# A nanobody against ribosomal protein bS20

The surface that this nanobody covered on small ribosomal subunit protein bS20, from Erysipelotrichaceae, was helical and rich in lysine and arginine, with a few acidic and hydrophobic side chains among them. All structures and effects described here were computed by structure prediction, and no binding was measured.

Target sequence: MAIIASNAKRTKTNRKSEAANKSQRSSLKTSLRSFNSAIESGDKEKAEILFNQSNSLLDKSITSNIHHKNYVARKKSDLSLKLNSLK

Starting nanobody (VHH): QVQLVESGGGLVQAGGSLRLSCGASGTISSFNEMGWYRQASGKQRELVASIRSSGRAAYADSVKGRFTISRDNAKNTVYLQMNSLKPEDTAVYYCKAEQETRPDDYEYWGQGTQVTVSS

Predicted starting complex, target first:
């Protein structure tokens, strides 16, 4: 059995020249964290609102070249599964 | 520097059980979320189950009632108990851990462990 590790991937840069993209990345990250918090607390109504908001921000991240479409598709699927778990 | 190592995969008869484990090593703080994904041949990787540090779990509909996710926060280890296995559960199972830090979030993935369910 090999102990070969997965590597962490950073999804942003701290450069001054990317200040406009920083705001968009921050908004998406905030929305995703808020969604996870709503899931954690079992607040289905808030989770549904944040689900829609996060999907919209994920779609925008493709056109802004922040995330690849494959990443976005996986994240949308994950959000759907988590929202459905709040029965 | 974080390393995720899966174990517990193998070949099993339909109706059987397996327990997957995934431990984290390296210089580690705690993870906000850990989970299991799977990828069958020719299909996209899909979330099977996830668990927050609080213990709140989420499951794909296809595995509800058959699989149970749990975690040991002190060991940064996540487990997947898989009961009543079906041939359609055949896939490579990947461990994922997610760490929410400032300024960024980090995702870590294991190499995967094969689960094969024979009819």
């Amino acid at each position: 059995m090999a102990i070969i590790a997965s590597n962490a991937k950073r999804t942003k840069t701290n450069r001054k020249s990317e200040a406009a993209n920083k705001s968009q990345r921050s908004s998406l990250k905030t929305s995703l964290r808020s969604f996870n918090s709503a899931i954690e607390s079992g607040d289905k109504e808030k989770a549904e609102i944040l689900f829609n908001q996060s999907n919209s921000l994920l779609d925008k991240s493709i056109t802004s070249n922040i995330h690849h479409k494959n990443y976005v598709a996986r994240k949308k699927s994950d959000l759907s599964l988590k929202l459905n778990s709040l029965k | 520097q974080v390393q995720l190592v899966e174990s517990g995969g193998g070949l099993v008869q339909a109706g059987g059980s397996l327990r997957l484990s995934c431990g984290a090593s390296g210089t580690i703080s705690s993870f906000n979320e850990m989970g299991w994904y799977r990828q069958a041949s020719g299909k996209q990787r899909e979330l099977v189950a996830s668990i927050r540090s609080s213990g709140r779990a989420a499951y794909a509909d296809s595995v509800k009632g058959r699989f149970t996710i749990s975690r040991d926060n002190a060991k940064n280890t996540v487990y997947l108990q898989m009961n009543s296995l079906k041939p359609e559960d055949t896939a490579v199972y990947y461990c994922k851990a997610e760490q929410e830090t400032r300024p960024d979030d980090y995702e870590y993935w294991g190499q995967g462990t094969q689960v094969t369910v024979s009819s």

Residues are numbered sequentially along each chain, not by an antibody scheme. Each variant was built on and compared with the reference, meaning the best design up to that point, which was initially the starting nanobody.

## CDR3 and CDR2 along the target's R33 to E40 stretch

E100Y, in CDR3, ranked worse than the starting design and was not kept. The glutamate had packed against target R33, a plausible partner for its negative charge. With tyrosine there, the complex could not be modelled reliably, so nothing could be said about the new contacts.

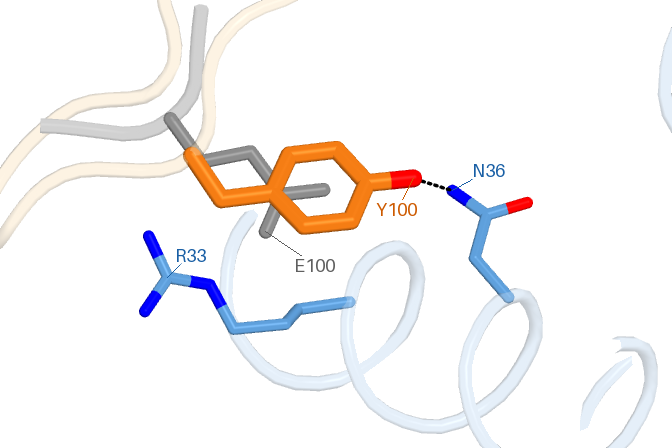
E100Y near target R33 and N36, with the old side chain in gray, the new one in orange and target residues in blue. Throughout, dashed lines are the polar contacts of just the one model drawn; the text goes by what most predictions agree on, which may be fewer bonds.

R52F/R56K/E100Y ranked far better and became the reference. In CDR2, F52 packed against target N36 and E40 as the arginine had, but without the salt bridge to E40. K56 lay against E40, whereas R56 had packed on target I39 and hydrogen-bonded to its backbone. Y100 rested on target R33 and hydrogen-bonded to N36. The binder also shifted, and its D104 lost a salt bridge to target K29. Since E100Y alone had ranked worse, the gain apparently needed at least one of the CDR2 mutations, but their shares could not be separated.

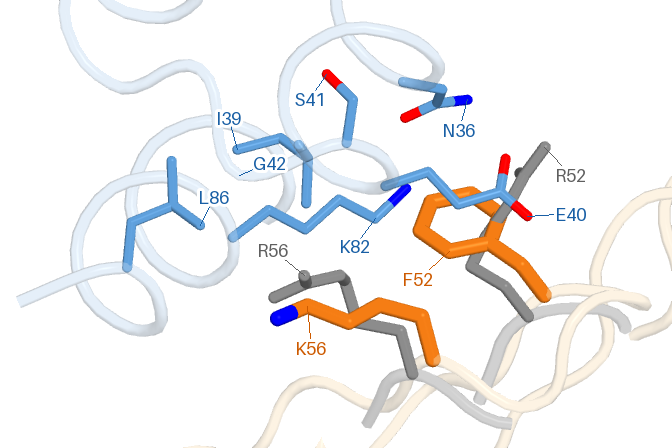
R56K and R52F with target N36, I39, E40, S41, G42, K82 and L86.

## The CDR3 loop and position 59

Y59N/T101Y/D105K was predicted to diminish binding. In CDR3, K105 had no stable contact, whereas the aspartate had packed on target K29 and formed a salt bridge with R33. Y101 only brushed R33, losing the threonine's backbone hydrogen bond to it. In CDR2, position 59 went from grazing target L81 and S85 to grazing L81 alone. Charge reversal beside basic residues was a likely cost, though it was not tested separately.

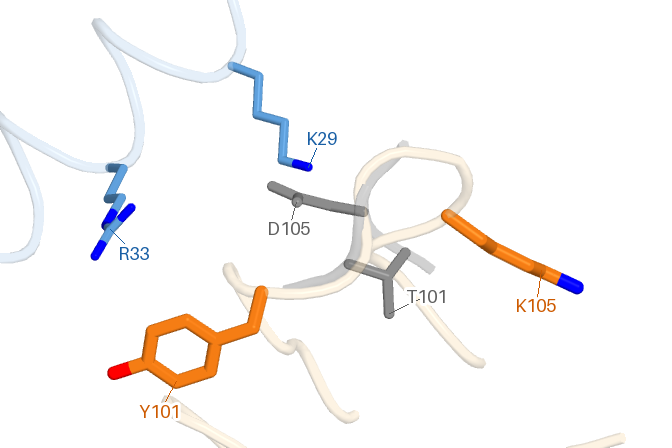
D105K and T101Y with target K29 and R33.

P103E, also in CDR3, was a better predicted binder and was carried forward. Glutamate made the same backbone hydrogen bond to target K29 as proline, so the contacts did not explain the gain. An extra negative charge may have suited this basic surface, or the loop may have benefited from losing proline's constraint.

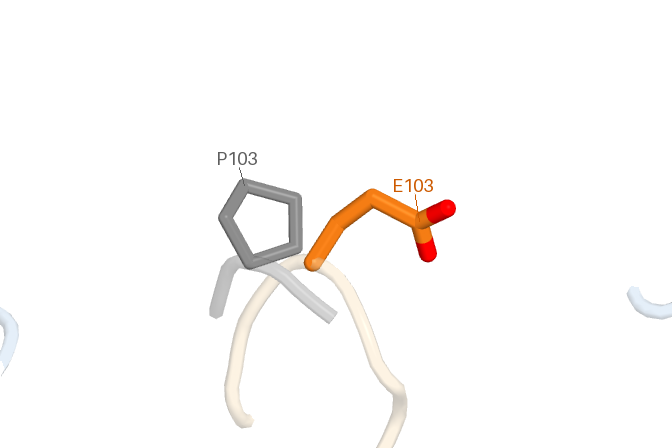
P103E, with the old binder laid onto the new pose and no target residue close enough to be drawn.

The CDR3 mutations T101I/E103Q/D104S were together predicted to destabilize the complex. I101 lost the backbone hydrogen bond to target R33, while Q103 kept the one to K29. D104 had formed a salt bridge with target R25 in the reference, and serine traded this for a backbone hydrogen bond to R33. Binder E33, in CDR1, gained a hydrogen bond to target N36. The new bonds seemingly did not make up for the lost contacts and the less acidic loop.

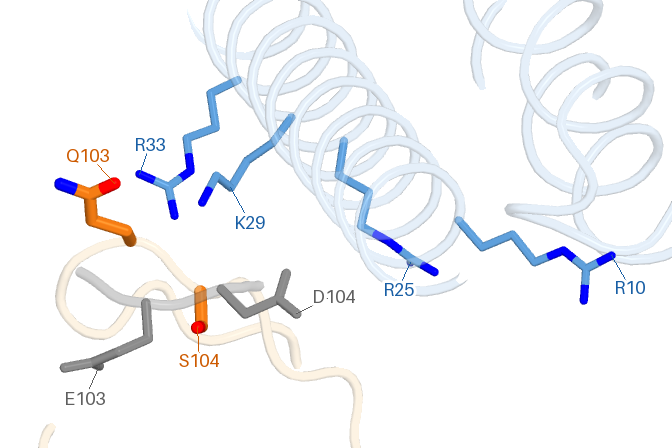
D104S and E103Q with target R10, R25, K29 and R33.

Y59M was predicted to be neutral, and the reference kept its tyrosine. Both side chains made only glancing contact with target L81 and S85, which suggested that the aromatic ring contributed little.

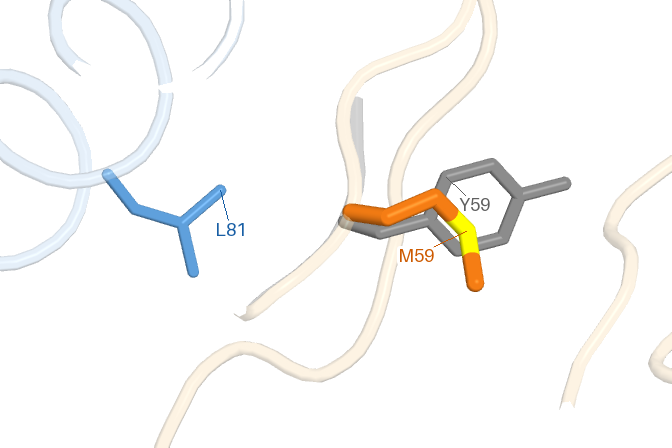
Y59M beside target L81.

## CDR2 and CDR3 across the helical face

F52M/E103Y/Y108H ranked worse. M52 packed against target N36, I39 and E40, just as phenylalanine did in the reference. Y103 retained the backbone hydrogen bond to target K29, and CDR3 position 108 had no lasting contact as either residue. With the contacts unchanged, the cause was unclear; losing the rigid ring at 52 or the charge at 103 could each have contributed.

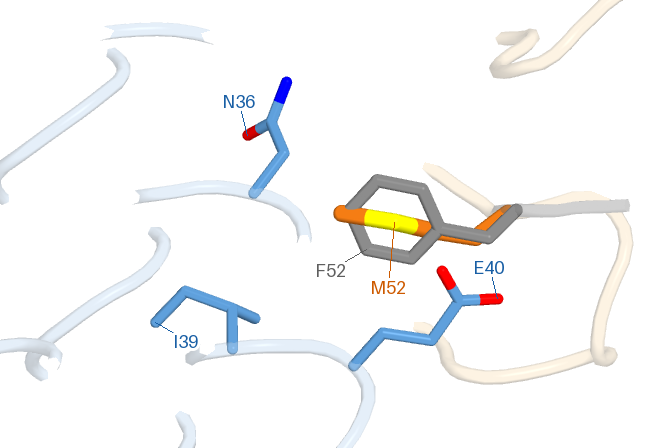
F52M with target N36, I39 and E40.

D105W gave a poorer predicted binder. Tryptophan packed on target K29, L32 and R33 but could not replace the aspartate's salt bridge to R33. Elsewhere, binder D104 gained a backbone hydrogen bond to R33, and binder K64 came near the like charge of target K87. Together with the earlier variant containing D105K, this suggested that a negative charge was worth more here than broader packing.

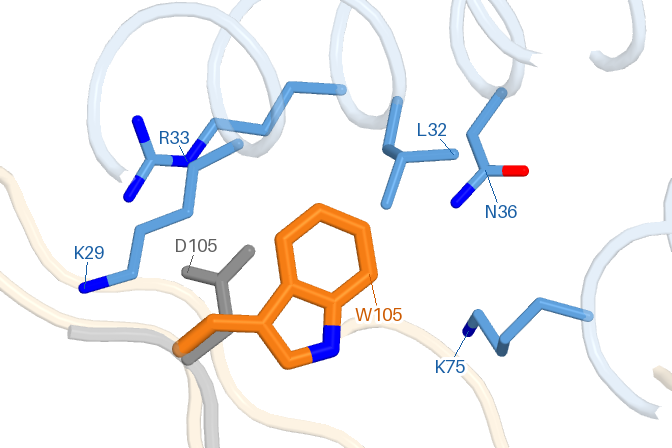
D105W with target K29, L32, R33, N36 and K75.

T27K/I28A/E107L was predicted to be deleterious. The CDR1 positions had no stable target contact before or after. In CDR3, E107 had formed salt bridges with target R74 and K75, whereas leucine made no persistent contact, and binder E98 lost its own salt bridge to K75. Binder K96 was no longer near those like charges, and binder S54 gained a backbone hydrogen bond to target E40. The lost charge pairs were the likeliest cause, although an effect on CDR1 could not be excluded.

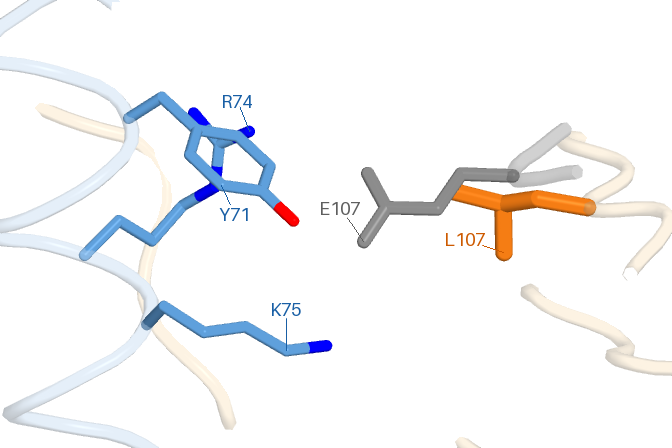
E107L with target Y71, R74 and K75.

On its own, F52A was predicted to diminish binding. Phenylalanine had spanned target N36, I39 and E40, but alanine reached only E40. This patch appeared to need a side chain large enough to cover the isoleucine and the nonpolar parts of its neighbours.

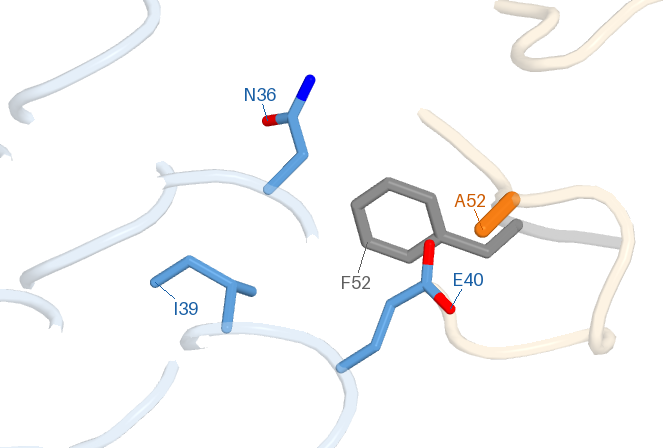
F52A with target N36, I39 and E40.

## The base of CDR3 beside target R74 and K75

K96W was predicted to stabilize the complex and became the reference. The lysine had placed a positive charge close to target R74 and K75. Tryptophan only skimmed R74, while framework Y37 of the binder gained a hydrogen bond to that arginine. The benefit probably came from relieving repulsion and letting R74 settle against the framework, more than from packing by the new ring.

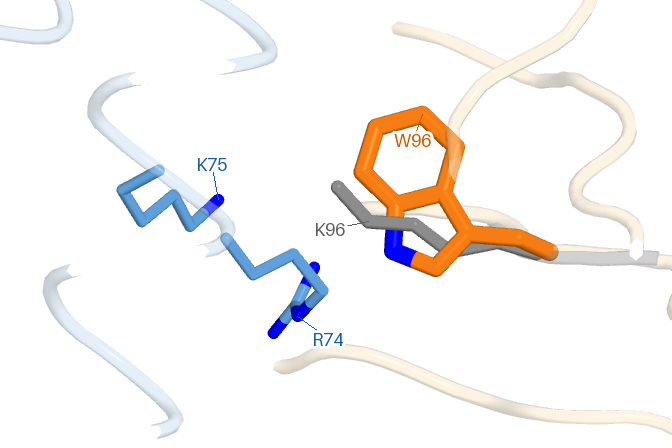
K96W with target R74 and K75.

## CDR2 near target S85 and the outer part of CDR3

Y59F ranked about the same as the reference and was not adopted. In this reference, position 59 hydrogen-bonded to target S85 through the backbone. Phenylalanine preserved that bond, so the tyrosine hydroxyl seemed dispensable.

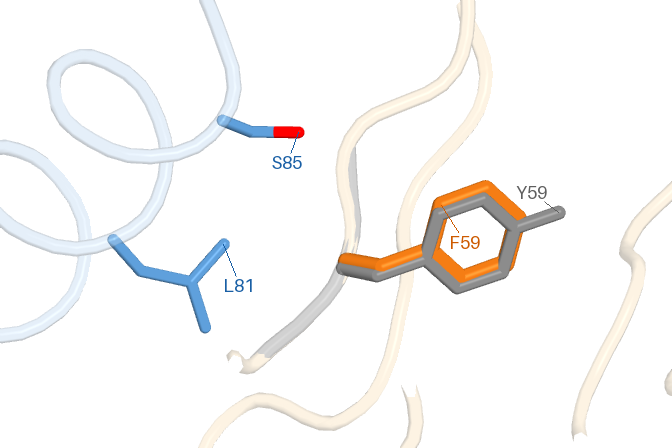
Y59F with target L81 and S85.

R102K, in CDR3, left predicted binding essentially unchanged. Arginine and lysine carry the same charge, and each lay just within reach of target K29, so the exchange altered little at the interface.

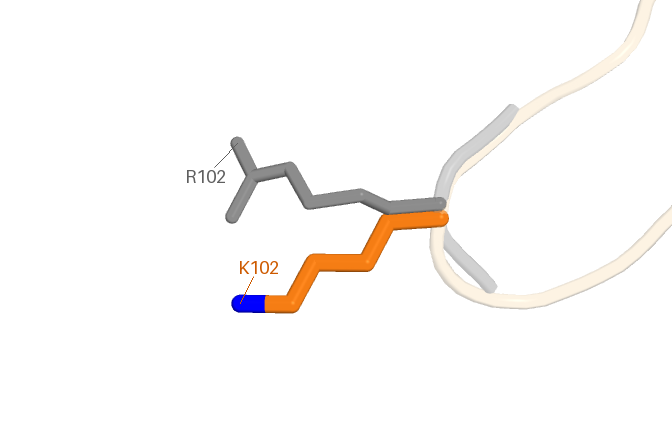
R102K, with no target residue close enough to be drawn.

The prediction for Q99E was neutral. Neither side chain at this CDR3 position held a contact with the target. Adding negative charge was therefore not enough in itself, even against such a basic protein; its placement appeared to matter.

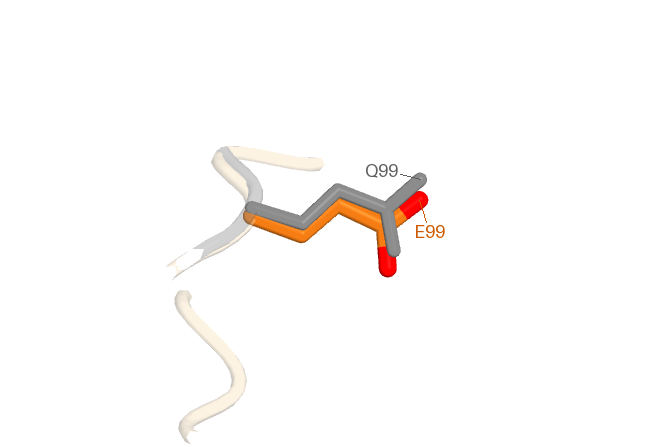
Q99E, with no target residue close enough to be drawn.

A58I, in CDR2, was neither a better nor a poorer predicted binder. Alanine had packed on target K82 alone, and isoleucine also reached I39 and S85. However, binder Y59 lost its backbone hydrogen bond to S85, which may have offset the added packing.

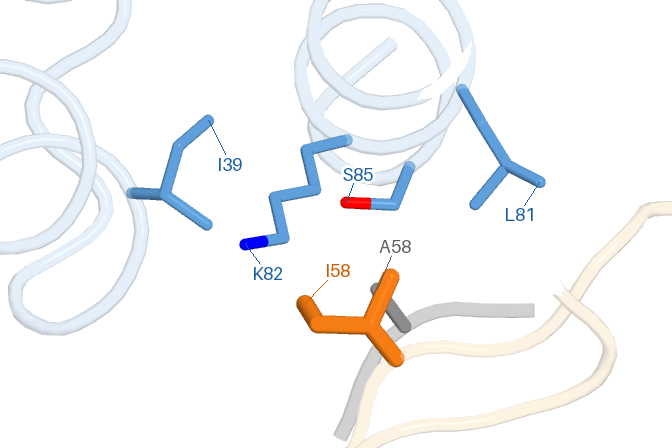
A58I with target I39, L81, K82 and S85.

D104E ranked level with the reference. The longer side chain gave up the aspartate's salt bridge to target R25 and made only faint contact with R25, K29 and R33. That particular bridge thus seemed unnecessary, at least while the position stayed acidic.

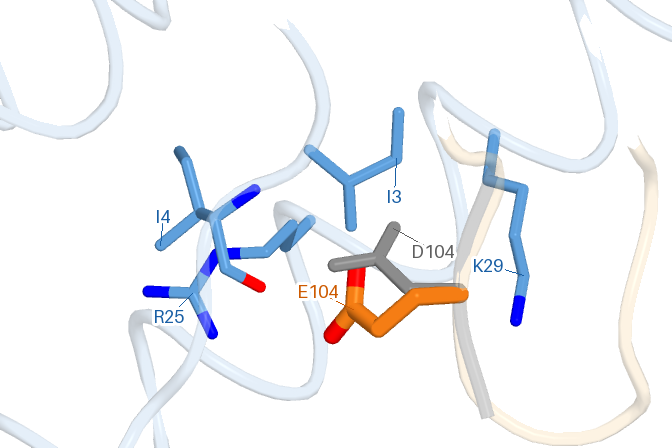
D104E with target I3, I4, R25 and K29.

Y59I had no appreciable effect on the predicted stability of the complex. The backbone hydrogen bond to target S85 persisted with isoleucine, as it had with phenylalanine, consistent with a contact that depended little on the side chain.

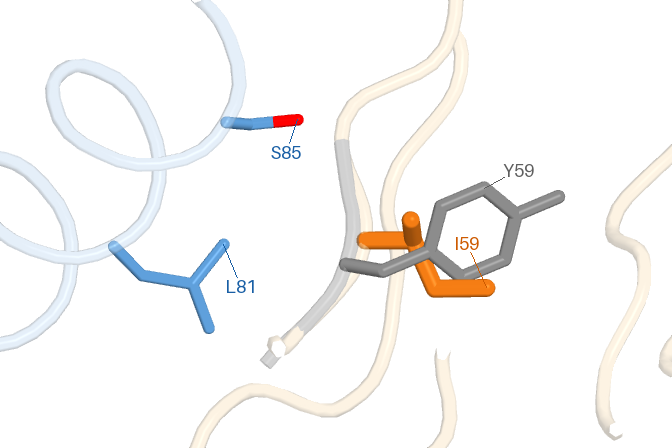
Y59I with target L81 and S85.

## The resulting interface

The best design overall carried R52F/R56K/K96W/E100Y/P103E. It ranked far better than the starting nanobody, and its interface was predicted with confidence.

Final nanobody: QVQLVESGGGLVQAGGSLRLSCGASGTISSFNEMGWYRQASGKQRELVASIFSSGKAAYADSVKGRFTISRDNAKNTVYLQMNSLKPEDTAVYYCWAEQYTREDDYEYWGQGTQVTVSS

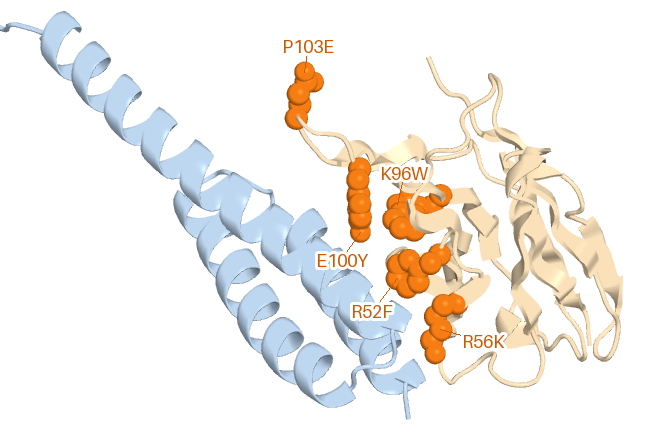
The whole final complex, with the target in pale blue, the binder in pale orange and the side chains that differ from the start as orange spheres.

## What the predictions favor against this surface

The predictions favored acidic side chains placed directly against the target's basic residues: binder D105 at target R33, E107 at R74 and K75, and E98 at K75. Binder E33 paired with target K82, although it was never mutated. Glutamate was preferred to proline at binder position 103, and either acidic residue served at 104. Next to target R74 and K75, uncharged tryptophan at binder position 96 was favored over lysine.

Around target N36, I39 and E40, the preferred arrangement was a large hydrophobic ring at binder position 52, accompanied by K56 and by Y100, which packed on target R33 and hydrogen-bonded to N36. Framework residues Y37, L47, A60 and W109, also unmutated, covered target R74, D78 and L81. Binder position 59 accepted several hydrophobic side chains, and the substitutions tried at 58, 99 and 102 made little difference.

The changes to avoid, on these predictions, were shrinking F52, introducing Y100 without the CDR2 mutations, placing positive charge against the basic patches, and trading the charge pairs at binder positions 105 and, probably, 107 for hydrophobic bulk.